The target was a protease complex subunit PrcB family protein from a Rhodospirillaceae bacterium.

Target sequence: MAEPVGTSPQVAQATPMTGPVPRIDDRFTWSGQQSAAFNDMFVTAREERGWRLLWQLVGEDPPGPLPEEAMAVAVFLGARPTAGYQVTITDVLESPDEITVQYRETPPAPGATTAQILTAPYVVELVPLSSLPVSFDTDG

Starting nanobody, numbered sequentially along its chain: QVQLVESGGGLVQAEGSLRLSCLVSGDLINPYLMGWYRQAPGKQREFVARIDDDGDTKYADSVRGRFTISKDNSKKTLYLQMGSLQPEDTAVYYCRLDDLIQYWGQGTQVTVSS

Here is the predicted structure of the unmutated complex.
């Protein structure tokens, strides 16, 4: 995990993004434990080329074309030593100066039996298209 | 692979000046924004300044009038000219670049003594 990523000071002035949530086949979020990208990274894709490159980082075909008036935000945690780590986007907020994506890593439950394989958890989410800069903060 | 390397930090007396540089290496897809953030010990990282691909700038209120962000696309370098430095400007300063992937540098220490 990159250490310079932290809480944006803009979160205290932000409200949930408004407008209809863009969807592909009634879904707006995709997640998994086995992306093809083993480095931690944050991604924003505002157009079809970026959307396709995002799915190359996931290692899967896109679920469909990027909807009009949508952009994708994504969090890749990088390598984890076992199965059971998950990442979720917990909120997407807008202030006059930026979009803030809040995310949370959830480790395996204490005492859980997990496959002892290298994993790379990720989450992708569609949000309304915006030209504002996107910041990524952990919410805890 | 894209890398950001900050330089130009150091120890400076109050009211002094420093110029930070951030050299970008690697192949970018469609960069649209670069900026500086800083993190003082025990504090959250905070926005300092940004410049978009049109050259429009924005500054945190705490640095407006004292700091100037600029870029040189031919040298693939982002700059932060810091003037009238005060002890509260002491922090690690990070360069940020937004392409498809959001990139961060490792940071450069700025220490302002009174």
């Amino acid at each position: 995990m990159a250490e310079p990523v932290g809480t944006s000071p803009q979160v205290a002035q932000a409200t949930p993004m408004t407008g209809p949530v863009p969807r592909i086949d009634d879904r707006f979020t995709w997640s998994g434990q086995q992306s093809a990208a083993f480095n931690d990274m944050f991604v924003t894709a505002r157009e079809e080329r970026g959307w396709r490159l995002l799915w190359q980082l996931v290692g899967e075909d896109p679920p469909g074309p990027l909807p009009e008036e949508a952009m994708a935000v994504a969090v890749f945690l990088g390598a984890r030593p076992t199965a059971g780590y998950q990442v979720t986007i917990t909120d997407v907020l807008e202030s006059p100066d930026e979009i803030t994506v809040q995310y949370r890593e959830t480790p395996p439950a204490p005492g859980a039996t997990t496959a002892q394989i290298l994993t790379a958890p990720y989450v992708v989410e569609l949000v309304p298209l915006s030209s504002l800069p996107v910041s990524f903060d952990t919410d805890g | 692979q894209v890398q950001l390397v900050e330089s130009g930090g150091g120890l400076v007396q109050a009211e002094g000046s420093l110029r930070l540089s951030c050299l970008v290496s690697g192949d970018l897809i469609n960069p649209y924004l670069m900026g500086w953030y800083r993190q003082a010990p025990g504090k959250q990282r905070e926005f300092v300044a940004r410049i978009d691909d049109d050259g429009d700038t924005k500054y945190a209120d705490s640095v407006r009038g004292r700091f100037t962000i600029s870029k040189d696309n031919s040298k693939k370098t982002l700059y932060l000219q810091m003037g009238s430095l005060q002890p509260e400007d002491t922090a690690v300063y990070y360069c940020r670049l937004d392409d498809l992937i959001q990139y961060w540098g490792q940071g450069t220490q700025v220490t302002v003594s009174s």

All structures were modeled, so every effect on binding is a prediction and not a measurement.

The first round mutated binder aspartate 54 to tyrosine and leucine 100 to isoleucine. Asp54 had no steady target contact, while Leu100, in CDR3, lay against the target's Val43, Ala45, Gly50 and Leu53 and made a backbone hydrogen bond with Thr44. Put simply, the binder was predicted to stick about as before, and the starting design remained the reference. Tyr54 found no steady partner either. Ile100 kept the hydrogen bond, Gly50 and Leu53 but lost Val43 and Ala45, a loss perhaps offset by binder Ile29 newly meeting target Arg49.

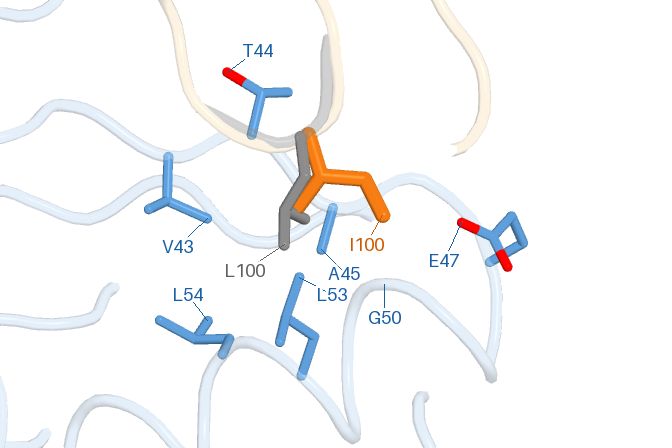
Leucine 100 to isoleucine near target Val43, Ala45, Gly50 and Leu53, with the old side chain gray, the new one orange and the target's residues blue. These views use one predicted model apiece and draw its polar contacts as dashes; the text goes by what most predictions agree on, which may be fewer bonds.

Round two paired leucine 100 to isoleucine, at that same hydrophobic patch, with aspartate 99 to tyrosine. Asp99 only grazed target Thr44. What the pair did to predicted binding was weaken it greatly. The model could not place the variant reliably. Since Ile100 had been tolerated before, suspicion fell on position 99.

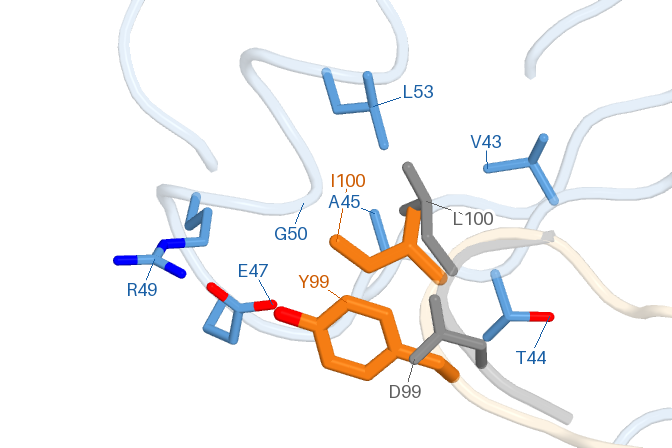
Leucine 100 to isoleucine and aspartate 99 to tyrosine, near target Val43, Thr44 and Leu53.

Round three changed only aspartate 99 to methionine, again at the fringe of target Thr44. Once this mutation was made, the predicted grip was far looser than the reference's, with no dependable binding arrangement. So faint a contact could not explain this; Asp99 may instead have helped shape CDR3.

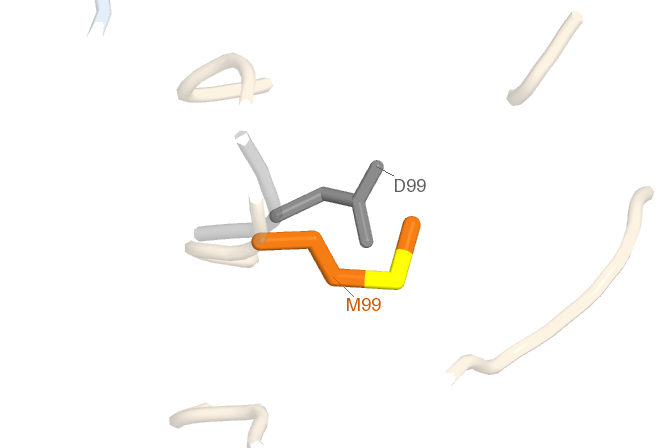
Aspartate 99 to methionine, with no target residue close enough to be drawn.

Round four mutated tyrosine 32 to leucine in CDR1 and arginine 50 to threonine in CDR2. Tyr32 rested on target Arg46 and hydrogen-bonded to it; Arg50 lay on target Pro133 and bonded to the backbone of Asp97. In short, the binder was predicted to stick less tightly. It shifted on the target, Leu32 scarcely reached Arg46, and Thr50 held no steady contact. Either shortened side chain could have been responsible.

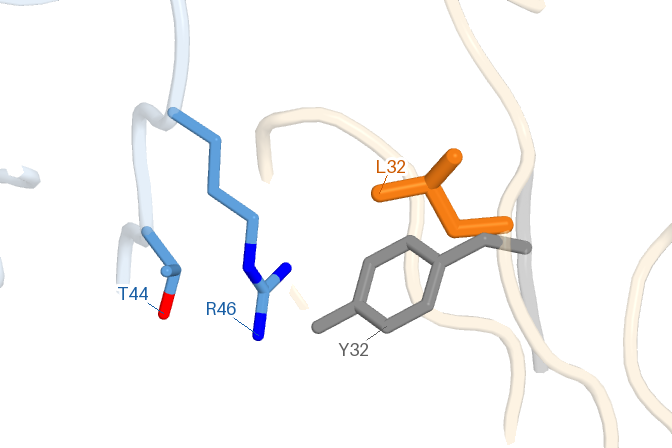
Tyrosine 32 to leucine, near target Thr44 and Arg46.

Round five combined tyrosine 32 to histidine with aspartate 98 to asparagine. Tyr32 engaged target Arg46, whereas Asp98, in CDR3, only brushed Pro133 and Val134. The predicted effect was to weaken binding severely. No trustworthy complex emerged, and the smaller ring at 32 could not be separated from the lost charge at 98.

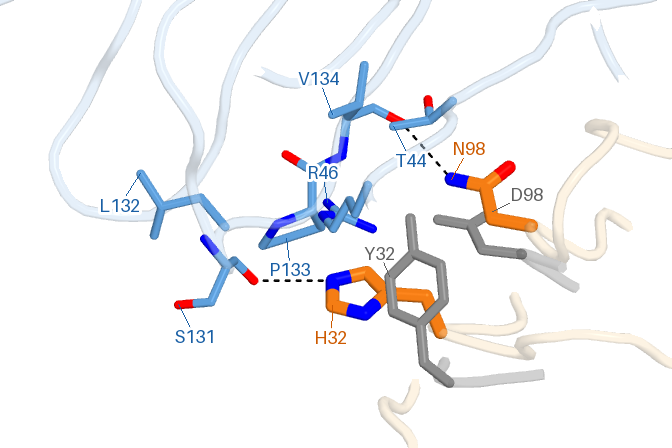
Tyrosine 32 to histidine and aspartate 98 to asparagine, near target Arg46, Pro133 and Val134.

Round six mutated leucine 33 to phenylalanine and arginine 96 to glycine. Leu33, in CDR1, sat against target Pro133, and Arg96, in CDR3, hydrogen-bonded to the backbone of Val134. With both in place, the binder was expected to grip far more loosely than the reference. Its position became uncertain. Glycine offered no side chain for that bond and may have loosened the loop, though the pairing left the cause open.

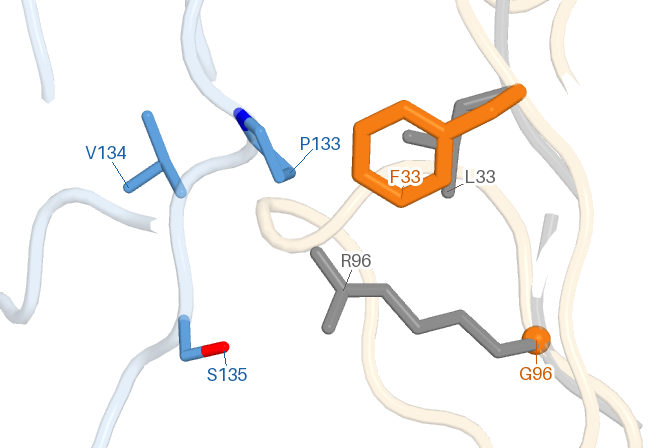
Arginine 96 to glycine and leucine 33 to phenylalanine, laid onto the reference pose near target Pro133, Val134 and Ser135.

Round seven joined leucine 33 to phenylalanine, beside target Pro133, with isoleucine 101 to valine. Ile101, in CDR3, touched the target's Met41 and Leu57. Simply put, the binder was predicted to stick more tightly, and this variant became the reference. Phe33 stayed on Pro133, while Val101 kept Met41 and gave up Leu57. Aromatic rings often stack well on proline, but neither mutation was tested alone. The result did point to Gly96 as the previous round's problem.

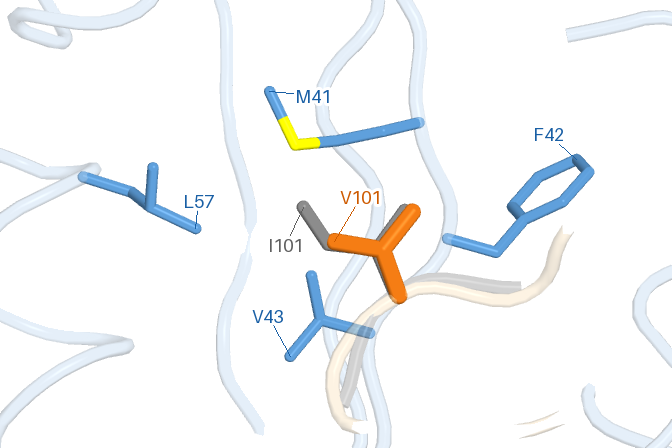
Isoleucine 101 to valine, near target Met41 and Leu57.

Round eight made two CDR1 mutations, asparagine 30 to aspartate and tyrosine 32 to methionine. Asn30 skimmed target Glu47. In the new reference, Tyr32 lay against Arg46 and Ser131 and hydrogen-bonded to the latter's backbone. What the pair did to computed binding was leave it about as it was, so the reference stood. Met32 retained only Arg46, and Asp30 put a negative charge near Glu47, where repulsion was likely.

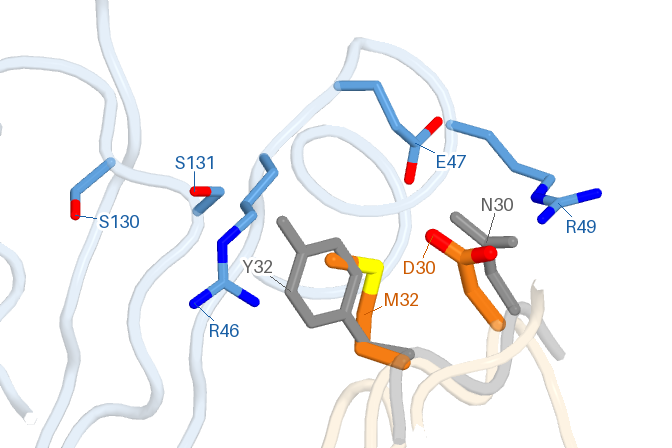
Tyrosine 32 to methionine and asparagine 30 to aspartate, near target Arg46, Glu47 and Ser131.

Round nine mutated binder arginine 50 to tryptophan, replacing a side chain that rested on target Pro133. Once it was made, the modeled grip was looser than the reference's. Trp50 made only glancing contact with the proline. A rigid ring probably could not follow the surface as arginine did, and it removed a positive charge near target Asp97.

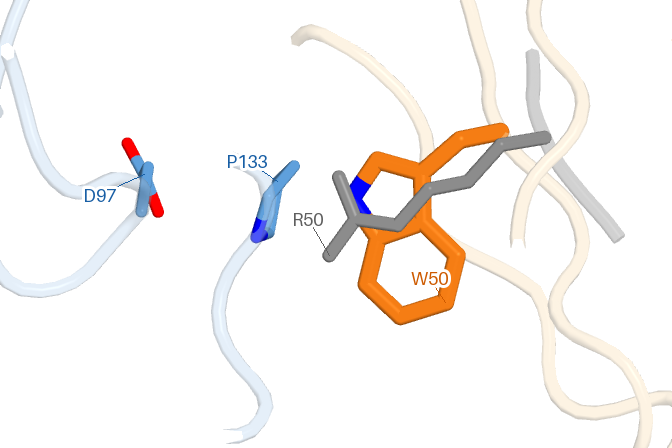
Arginine 50 to tryptophan, near target Asp97 and Pro133.

Round ten mutated arginine 96 to leucine and aspartate 98 to tyrosine. Arg96 bonded to the backbone of target Val134, which Asp98 lightly touched. In plain terms, the binder was predicted to stick far less tightly. It found no convincing placement. Leucine's side chain could not donate the hydrogen bond, and tyrosine may have crowded the loop; either might have sufficed.

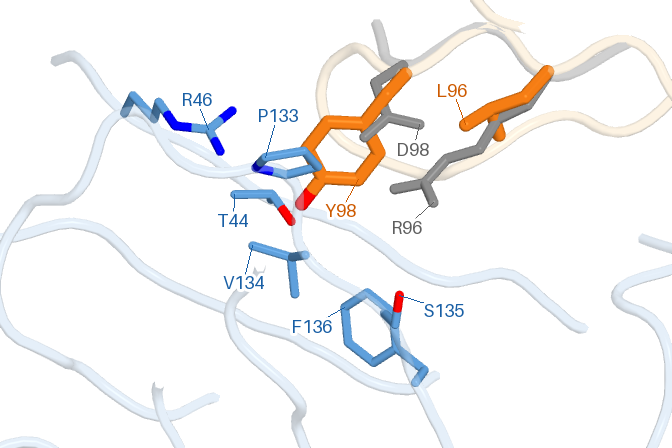
Aspartate 98 to tyrosine and arginine 96 to leucine, laid onto the reference pose near target Pro133, Val134 and Ser135.

Round eleven changed asparagine 30 to serine, where the binder made slight contact with target Glu47. The effect on predicted binding was to weaken it sharply. Ser30 had no steady partner, although binder Arg50 regained its bond to the backbone of target Asp97. The contacts did not explain so large a drop.

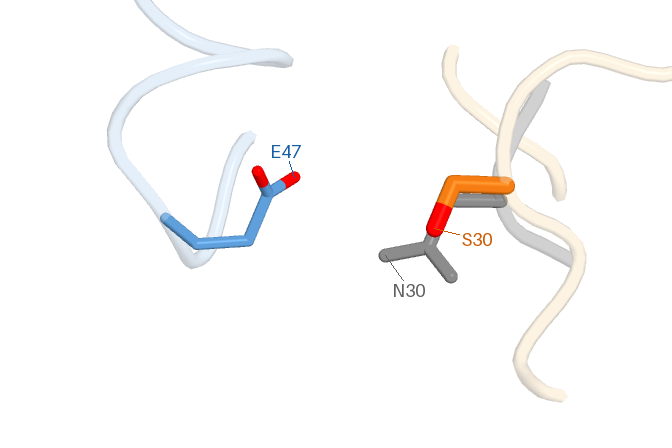
Asparagine 30 to serine, near target Glu47.

Round twelve mutated aspartate 98 to leucine, at the edge of target Val134. With that done, the binder was expected to grip far more loosely than the reference, and it could not be positioned with confidence. As every variant lacking Asp98 had fared badly, this residue probably supported the loop, perhaps through its charge.

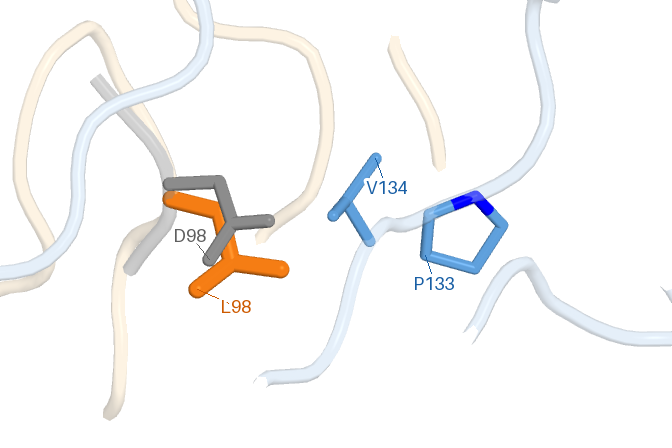
Aspartate 98 to leucine, near target Pro133 and Val134.

Round thirteen made tyrosine 32 to methionine alone, replacing the ring that touched target Arg46 and Ser131. Put simply, the binder was predicted to stick more tightly, and the mutation joined Phe33 and Val101 in the reference. Met32 kept Arg46 and lost Ser131, while binder Arg96 gained a hydrogen bond to target Ser135. A flexible side chain may have let the neighboring loops settle better. By comparison, Asp30 appeared to have canceled this benefit in round eight.

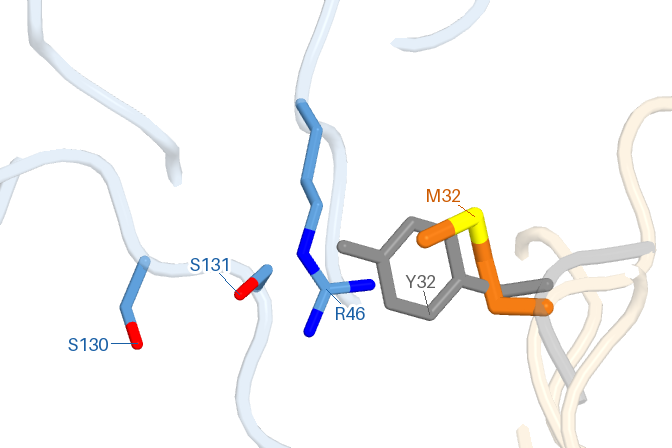
Tyrosine 32 to methionine, near target Arg46 and Ser131.

Round fourteen mutated valine 101 to tryptophan, at the binder's contact with target Met41. What this did to modeled binding was weaken it drastically. No reliable complex formed. A site that had accepted isoleucine and valine probably lacked room for the double ring.

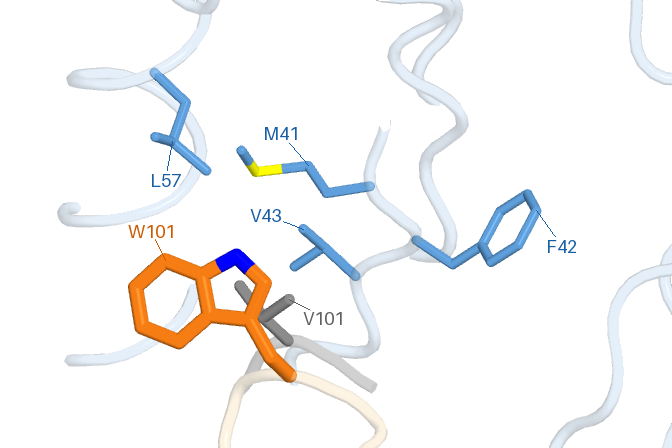
Valine 101 to tryptophan, near target Met41, Phe42, Val43 and Leu57.

Round fifteen changed arginine 96 to threonine. Arg96 now bonded to both target Ser135 and the backbone of Val134. Once the mutation was made, the predicted grip was far looser than the reference's, and the binding arrangement was unresolved. Threonine was polar but presumably too short to reach those partners.

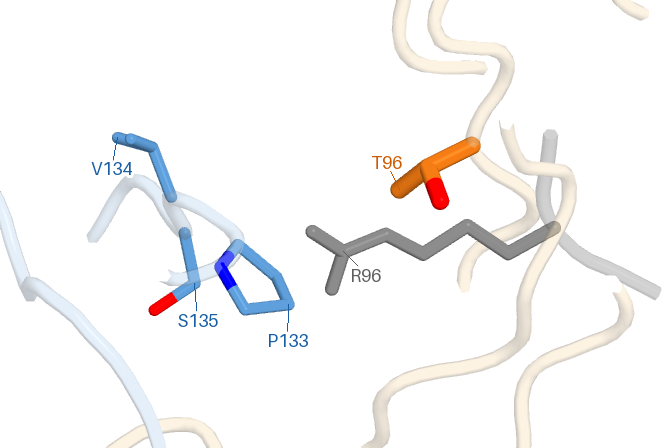
Arginine 96 to threonine, near target Val134 and Ser135.

Round sixteen mutated arginine 50 to glutamine and arginine 96 to glutamine. Arg50 engaged target Pro133 and the Asp97 backbone, and Arg96 held Val134 and Ser135. In short, the binder was predicted to stick far less tightly. The model gave it no dependable position. Although glutamine could donate hydrogen bonds, it lacked arginine's reach and charge, which likely mattered at one or both sites.

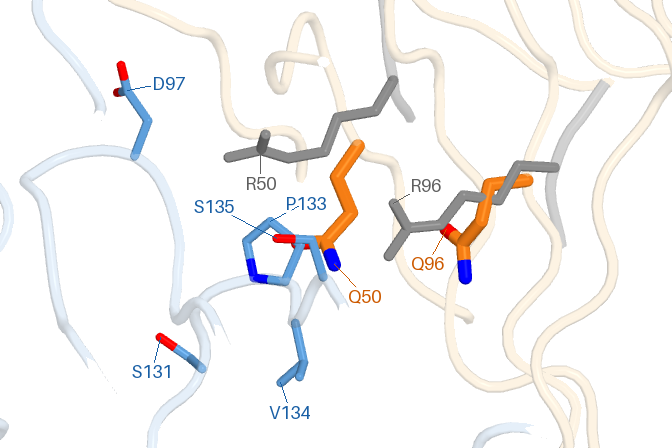
Arginine 50 to glutamine and arginine 96 to glutamine, near target Asp97, Pro133, Val134 and Ser135.

Round seventeen mutated isoleucine 29 to aspartate in CDR1, where Ile29 leaned on target Leu53. The computed effect was to weaken binding. Asp29 still touched Leu53 and added a salt bridge and a backbone hydrogen bond with target Arg49, but binder Arg96 lost its bond to Ser135. The new polar contacts apparently did not repay that loss and the cost of placing a charge against leucine.

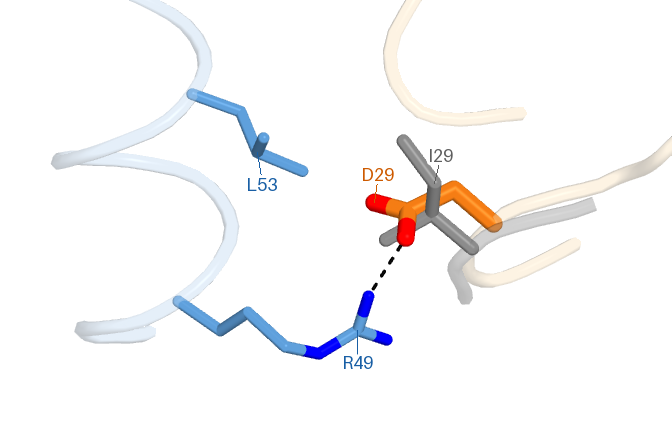
Isoleucine 29 to aspartate, near target Arg49 and Leu53.

Round eighteen combined methionine 32 to lysine with aspartate 54 to glycine. Met32 lay on target Arg46, and Asp54, in CDR2, had no steady contact. Once both were made, the binder was predicted to grip more tightly than the reference, which it replaced. Lys32 hardly touched Arg46 and Gly54 had no steady partner, so the contacts did not explain the gain. A more positive binder may have suited this acidic target, but neither mutation could be credited alone.

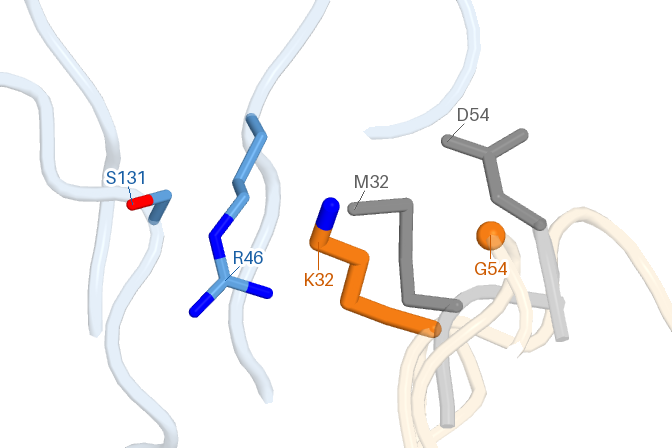
Methionine 32 to lysine and aspartate 54 to glycine, with target Arg46 and Ser131.

That variant, carrying Lys32, Phe33, Gly54 and Val101, was the best overall, with a confidently modeled interface and far better predicted binding than the start.

Final sequence: QVQLVESGGGLVQAEGSLRLSCLVSGDLINPKFMGWYRQAPGKQREFVARIDDGGDTKYADSVRGRFTISKDNSKKTLYLQMGSLQPEDTAVYYCRLDDLVQYWGQGTQVTVSS

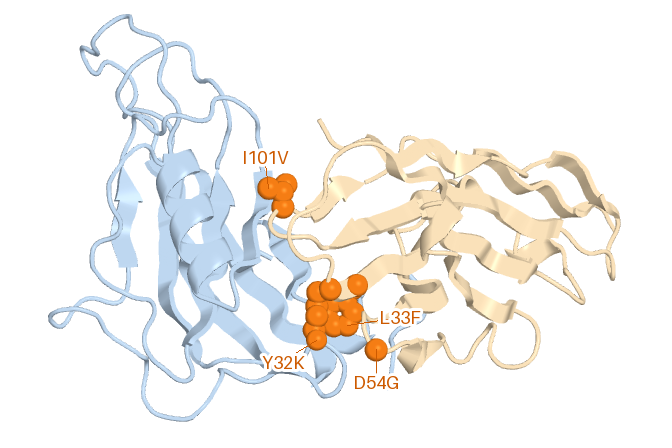
The whole final complex, with the target pale blue, the binder pale orange and the side chains that differ from the start as orange spheres.

The predictions favored a binder anchored through CDR3. Leu100 covered target Val43, Ala45, Gly50 and Leu53, with isoleucine a tolerated substitute, and a small aliphatic residue at 101 met Met41. Backbone hydrogen bonds tied Leu100 to target Thr44 and Gln102 to Phe42. Arginine was preferred at 96, reaching target Val134 and Ser135, while Gln102 also bonded to the Val134 backbone.

Around that core, the models favored hydrophobic Ile29 on target Leu53, Phe33 on Leu132 and Pro133, and Arg50 between Pro133 and Asp97. Binder Lys58, never varied, formed a salt bridge with target Asp97, and framework Gln44 bonded to the Gly6 backbone. Position 32 did well with flexible methionine, or with lysine alongside Gly54.

The predictions argued against replacing Arg50 or Arg96, adding great bulk at 101, or putting aspartate at 29. They also favored keeping binder Asn30, Asp98 and Asp99, which made little contact with the target yet were costly to change.